# Tuning a nanobody against adenosylcobinamide kinase

The target, adenosylcobinamide kinase from Eubacteriales: MILVTGGAFQGKKEYVIRQFGISTQEMTDGAECSWDELRQCRCLVHFHLFIKRMMEGGEDPSDLCEILMEENPDLIIVTNEVGYGIVPIERFEREYREKCGRICCEIAKEAEEVHRVICGIGQVIKRA

The starting nanobody, numbered sequentially like the target: EVQLVESGGGLVQAGGSLRLSCVASGIDIEDDFLAWYRQPPGNERDWVATIVGEQIWYADSVKGRFTVSRDNAKNTLYLQMNSLEPEDTATYYCWDLAYDIWGQGTLVTVSS

Backbone model:
Amino acid sequence: MILVTGGAFQGKKEYVIRQFGISTQEMTDGAECSWDELRQCRCLVHFHLFIKRMMEGGEDPSDLCEILMEENPDLIIVTNEVGYGIVPIERFEREYREKCGRICCEIAKEAEEVHRVICGIGQVIKRA
Amino acid sequence: EVQLVESGGGLVQAGGSLRLSCVASGIDIEDDFLAWYRQPPGNERDWVATIVGEQIWYADSVKGRFTVSRDNAKNTLYLQMNSLEPEDTATYYCWDLAYDIWGQGTLVTVSS
Repeated sequence: MILVTGGAFQGKKEYVIRQFGISTQEMTDGAECSWDELRQCRCLVHFHLFIKRMMEGGEDPSDLCEILMEENPDLIIVTNEVGYGIVPIERFEREYREKCGRICCEIAKEAEEVHRVICGIGQVIKRA
Repeated sequence: EVQLVESGGGLVQAGGSLRLSCVASGIDIEDDFLAWYRQPPGNERDWVATIVGEQIWYADSVKGRFTVSRDNAKNTLYLQMNSLEPEDTATYYCWDLAYDIWGQGTLVTVSS
């Protein structure tokens, strides 16, 4: 499992194409994908939005790291950093930021590599 | 409120040592993915080291000279810097991946 993280609009998709030889057709969009697609895809983009969809639908995303390690352990996960800069007023948005951050931390702990991308330039900040 | 605060920076001669601290509040850092970064004057922030659980990784430029540790009882991340070189001059930051939060930084100046 590989985690690619960074701020919005930092060129993470382009980095994944260059670094791992992933085509755009091999990218599954977490904003729209099914559970079956998640379990089988080679690369998942917008992982933070998949988490958000689960929570909006009343599902608990807490076990996502365990599920993916069991069912798709070679997945390349691309996600935005969902920061704590300005604390949202709405309860859902606060819970989402907390849950998303914790799940990404669990994934980063289990991942064999963690890459952080800034302006199209990636740096490996964990290699097992 | 989540906050990271670095301290321990200062002026040191080449070959010297410093220990930096990053104290966290509003979170428990025990299970978090934490990193040290540094920003040399006029340059971009550069990755220094990562700790998650019991696993630690270092940038090649600091390996063997810098050591990361964590004291969970004090909720504090440390960076022990030995054999300092002028190229280590930078503002040092701690970062938490889960919250995407940075401290304000602490300046380290290494004189030749």

Every structure and change in binding here is computed, not measured.

## Trial 1: E30->K + D100->N

The binder's E30, in CDR1, has no steady contact, while D100, in CDR3, lies against target E81 and G83. Do these mutations undermine our first baseline, the starting design?

Prediction: No, they build on it, and become the baseline.

K30 also finds no partner, and N100 still touches E81. Removing a negative charge beside that glutamate probably helps, though neither mutation is tested alone.

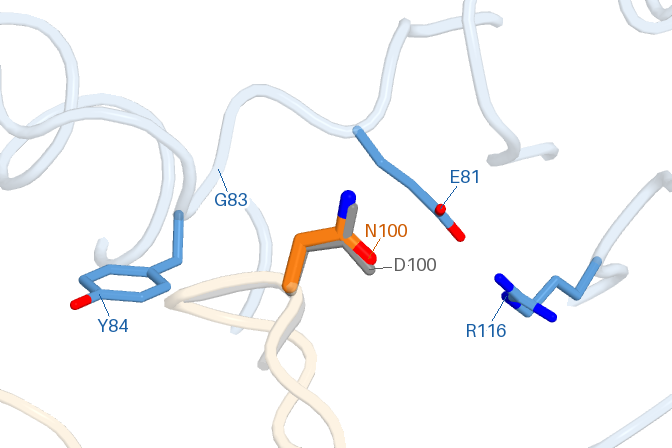
D100->N near target E81 and G83, with the old side chain gray, the new one orange and target residues blue. The close-ups each come from a single predicted structure, whose polar contacts are dashed; the text counts only contacts that most of the models share.

## Trial 2: N100->R

The binder's N100 rests on target E81. How does arginine here affect binding?

Prediction: Unfavourably; binding suffers badly.

R100 keeps E81 and hydrogen-bonds to target V82's backbone, but forms no salt bridge. The binder's L97 loses target C104, suggesting that the long side chain unsettles CDR3.

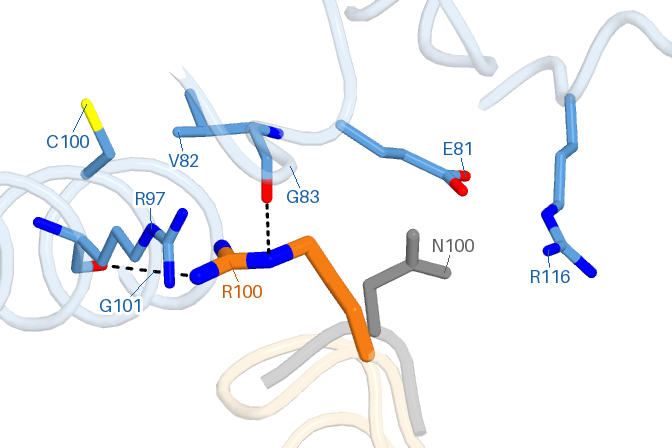
N100->R near target E81 and V82.

## Trial 3: W95->Q + I101->L

In CDR3, W95 covers target R116 and I125, and I101 touches target Y84. True or false: these mutations boost affinity.

Prediction: False; affinity drops sharply.

Q95 only grazes E81 and R116, and L101 has no steady contact. Losing tryptophan's broad face is a plausible cause, but either mutation could contribute.

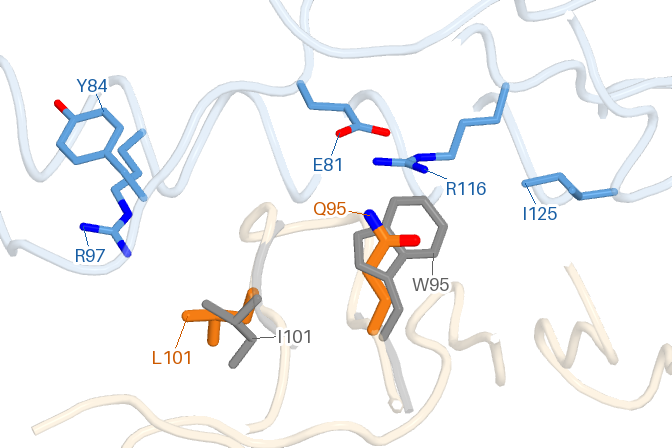
W95->Q + I101->L near target Y84, R116 and I125.

## Trial 4: A98->E

The binder's A98, in CDR3, sits against G101 in a target helix. Does the glutamate variant bind more tightly?

Prediction: No; binding is weaker.

E98 reaches target C105 and forms a salt bridge with R102, but the binder's D32 loses its own bridge to that arginine. The bridge is merely traded, and the extra bulk may fit poorly.

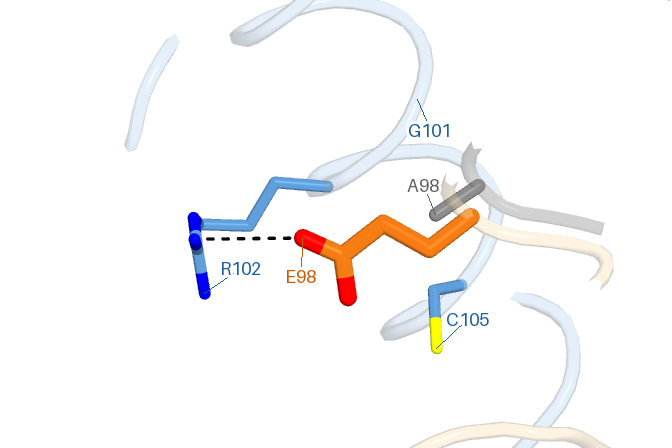
A98->E near target G101, R102 and C105.

## Trial 5: Q55->V + A98->H

Q55, in CDR2, hydrogen-bonds to target K126 and the backbone of K109, while A98 touches target G101. With only these mutations, would binding remain the same?

Prediction: No, it would decrease.

V55 leans on K126, but its side chain cannot hydrogen-bond. H98 adds hydrogen bonds and packing along the target helix, yet binder L97 loses C104. Lost polar contacts or crowding could be responsible.

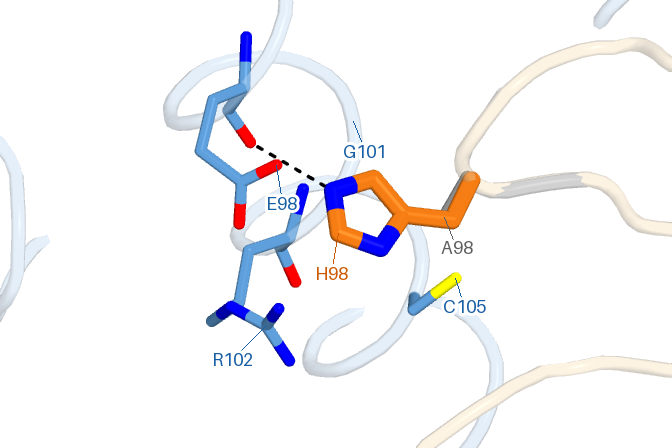
A98->H near target E98, G101 and R102.

## Trial 6: T50->H + L97->V

T50, in CDR2, hydrogen-bonds to target I125's backbone, and L97, in CDR3, nestles against target C104 and C105. Would this variant bind less well?

Prediction: Yes, much less well.

The complex cannot be placed reliably, so there are no new contacts to read. Histidine may be too large beside the strand, or valine too short to reach the helix.

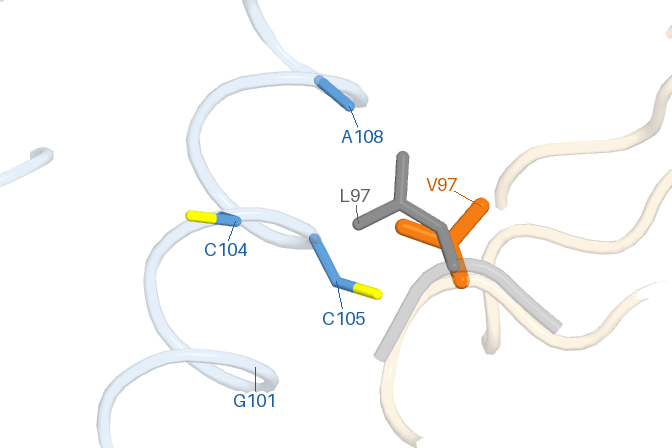
L97->V, laid onto the earlier design's pose, near target C104 and C105.

## Trial 7: D32->M + N100->Y

D32, in CDR1, forms a salt bridge with target R102, and N100 touches target E81. Do these mutations undermine the baseline?

Prediction: Yes, severely.

Uncharged M32 gives up the bridge and just brushes target C105. Y100 meets E81 and V82, but may be too bulky, like arginine before it.

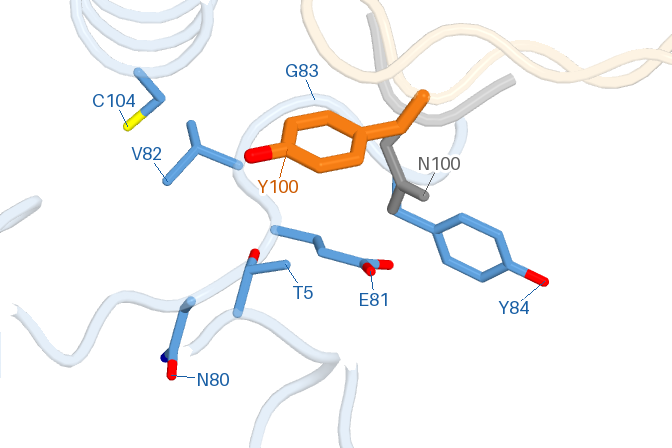
N100->Y near target E81 and V82.

## Trial 8: A98->M

The binder's A98 contacts only target G101. What does methionine do to binding?

Prediction: The effect is unfavourable; binding weakens.

M98 spreads onto R102 and C105, while neighbouring binder Y99 loses its hold on target E98. With charged and nonpolar replacements both faring worse, size looks like the problem.

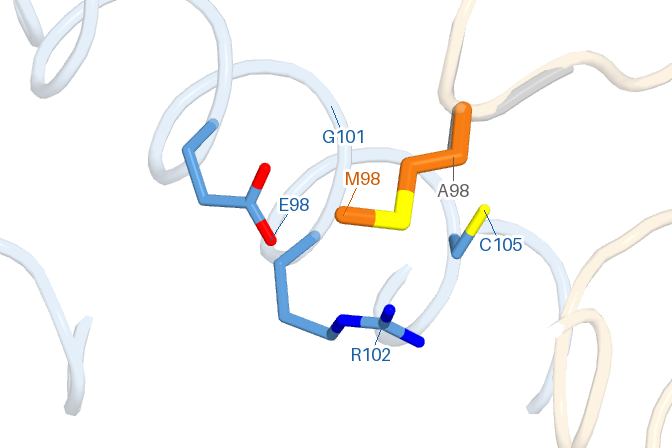
A98->M near target G101, R102 and C105.

## Trial 9: F33->H + N100->Y

F33, in CDR1, packs against target A108, V114, I125 and K126, while N100 touches E81. True or false: this pair raises affinity.

Prediction: False; affinity falls steeply.

No dependable binding arrangement emerges. Polar histidine probably suits this largely hydrophobic patch poorly, but Y100 also appeared in trial 7 and may share the blame.

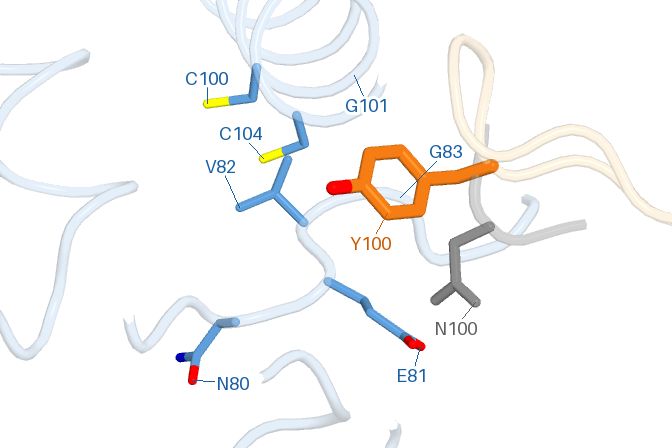
N100->Y near target E81, V82 and G83.

## Trial 10: A98->Y + Y99->V

A98 touches target G101. Next door in CDR3, Y99 pairs backbones with target Y84 and hydrogen-bonds to target E98. Does this variant bind more tightly?

Prediction: No; binding is far weaker.

V99 keeps the backbone pairing, and Y98 hydrogen-bonds to Y84 and E98. However, binder L97 loses C104, and V52 and Q55 lose K126. The relocated ring may shift the whole binder.

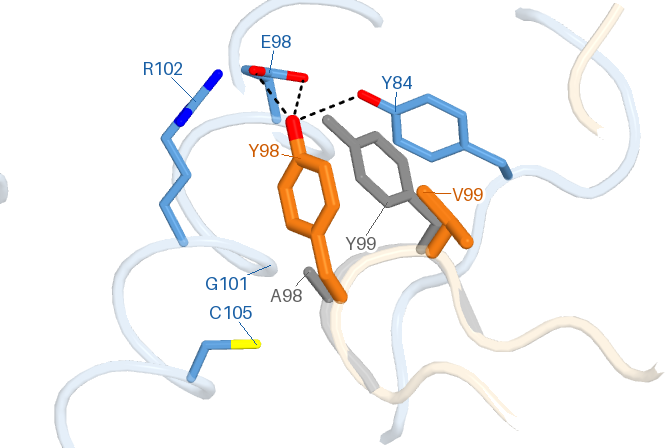
A98->Y + Y99->V near target Y84, E98 and G101.

## Trial 11: W57->N

W57, in CDR2, lies across target K126, R127 and A128. If asparagine were the only difference, would binding remain the same?

Prediction: No, it would increase, making this the new baseline.

N57 keeps K126 and hydrogen-bonds to R127's backbone. Elsewhere, binder Y37 gains a hydrogen bond to R116, and V2 and Y99 pack against Y84. A compact polar residue may suit the target's charged tail better than a large ring.

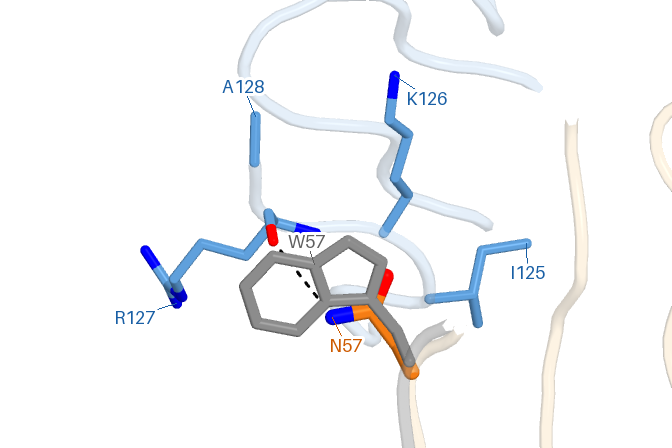
W57->N near target K126, R127 and A128.

## Trial 12: G53->F + L97->I

G53, in CDR2, grazes target K109, and L97 packs against target C104 and C105. Would this variant bind less well?

Prediction: Yes, by a wide margin.

F53 rests on K109, but I97 loses the cysteines and only skims G101. Isoleucine branches near the backbone, as valine does, and may lack leucine's reach. The added ring could also be disruptive.

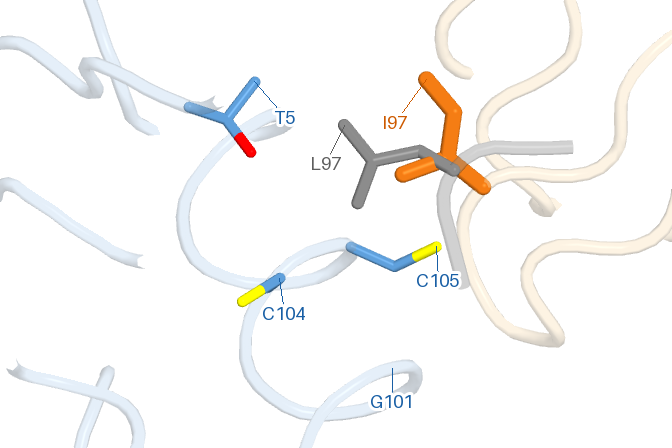
L97->I near target G101, C104 and C105.

## Trial 13: F33->L + V52->I

F33 occupies the patch around target V114 and I125, and V52, in CDR2, touches target K109 and K126. Do these mutations undermine the baseline?

Prediction: No, they improve on it, and both are kept.

L33 retains V114 and I125, and I52 retains both lysines. Binder T50 now packs against I125, and Q55 hydrogen-bonds to R127's backbone. The pair may let the binder settle more snugly along this strand.

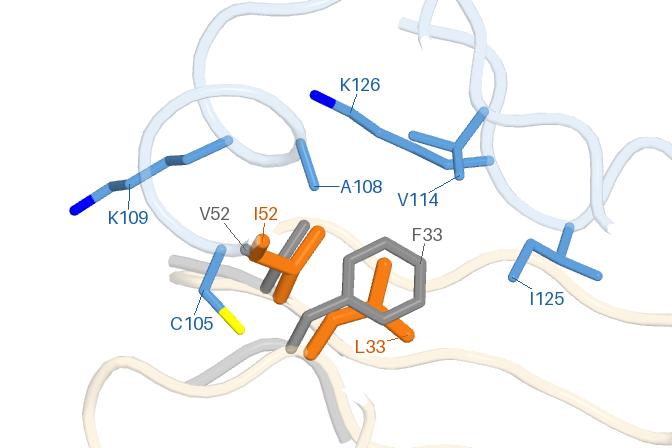
F33->L + V52->I near target K109, V114, I125 and K126.

## Trial 14: L33->E + A98->P

The binder's L33 contacts target V114 and I125, and A98 faces G101. How is binding affected?

Prediction: Very unfavourably; binding suffers heavily.

The binder's placement becomes uncertain, so contacts offer no explanation. Burying a charge against hydrophobic residues is generally costly, and proline may distort CDR3.

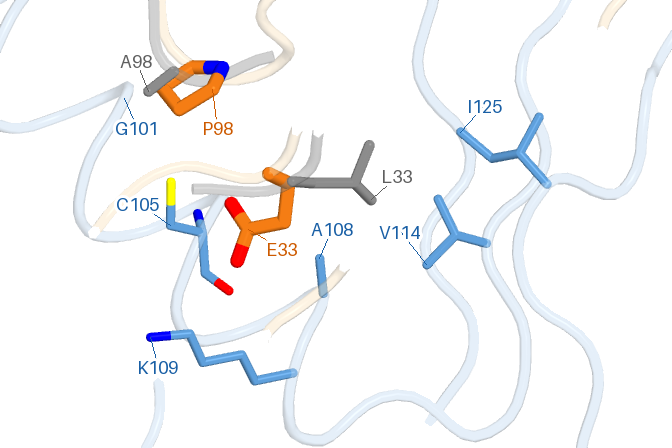
L33->E + A98->P near target G101, V114 and I125.

## Trial 15: W95->D + L97->H

In the current baseline, W95 packs against target E81 and R116, and L97 against E81 and C105. True or false: these mutations boost affinity.

Prediction: False; affinity drops a long way.

D95 forms a salt bridge with R116 and hydrogen-bonds to Y84. But H97 leaves C105 for R116, and binder L33 loses V114 and I125. The polar gains apparently cannot replace the hydrophobic packing.

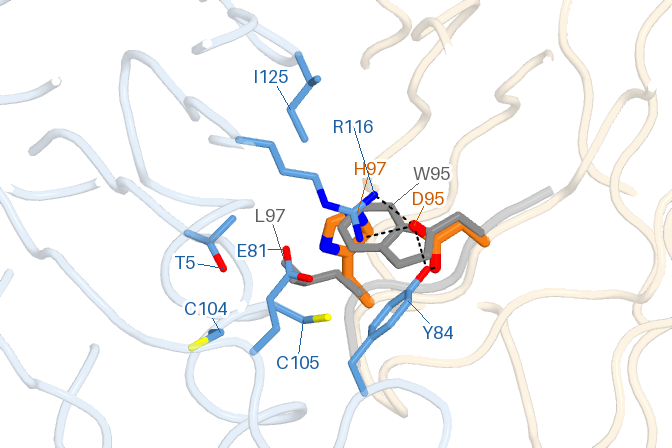
W95->D + L97->H near target E81, Y84, C105 and R116.

## Trial 16: I52->V + I56->T

In CDR2, I52 touches target K109 and K126, while I56 has no steady contact. Does this variant bind more tightly?

Prediction: No, binding is essentially unchanged, and the baseline stays.

V52 reaches the same lysines, and T56 finds no partner. This hints that L33 mattered more in trial 13, though the mutation at 56 prevents a clean comparison.

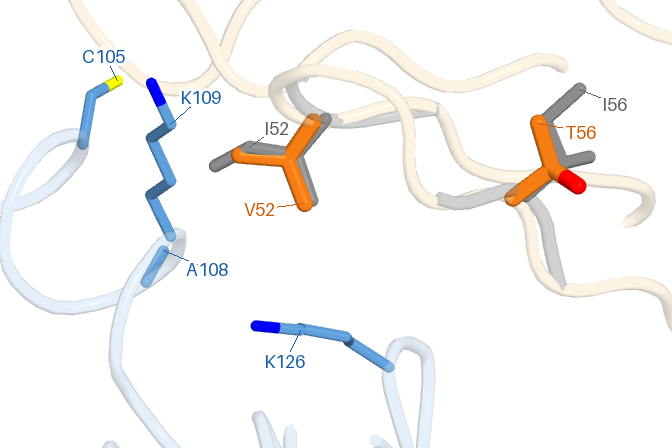
I52->V + I56->T near target K109 and K126.

## What this target wants

The best design, from trial 13, carries E30->K + F33->L + V52->I + W57->N + D100->N. It has a confidently modelled interface and is predicted to bind far better than the start.

Its sequence: EVQLVESGGGLVQAGGSLRLSCVASGIDIKDDLLAWYRQPPGNERDWVATIIGEQINYADSVKGRFTVSRDNAKNTLYLQMNSLEPEDTATYYCWDLAYNIWGQGTLVTVSS

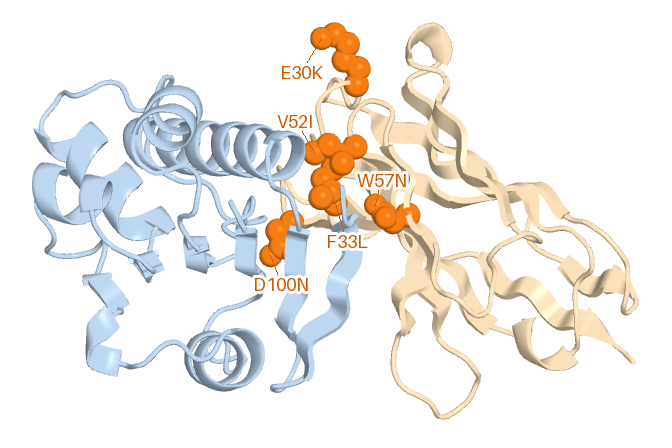
The final complex, with the target pale blue, the binder pale orange and side chains that differ from the start as orange spheres.

The predictions favor a hydrophobic centre: binder L33 on target V114 and I125, W95 against R116, and L97 beside C105. Binder position 52 appears to accept valine or isoleucine. Framework residues add support, with Y37 and W102 on target R116 and W47 on Q123 and I125.

Around that centre, they favor modest polar side chains. Binder T50, Q55 and N57 hydrogen-bond to the backbone of the target's last strand, and neutral N100 sits by target E81. Binder Y99 holds target Y84 and E98, while position 98 does best as a small alanine facing G101.

The modelled results argue against bulk at binder positions 98 and 100. They also discourage polar residues at 33 and 95 and replacing L97, though those mutations were only tested in pairs. A new salt bridge or hydrogen bond is not enough if existing contacts give way.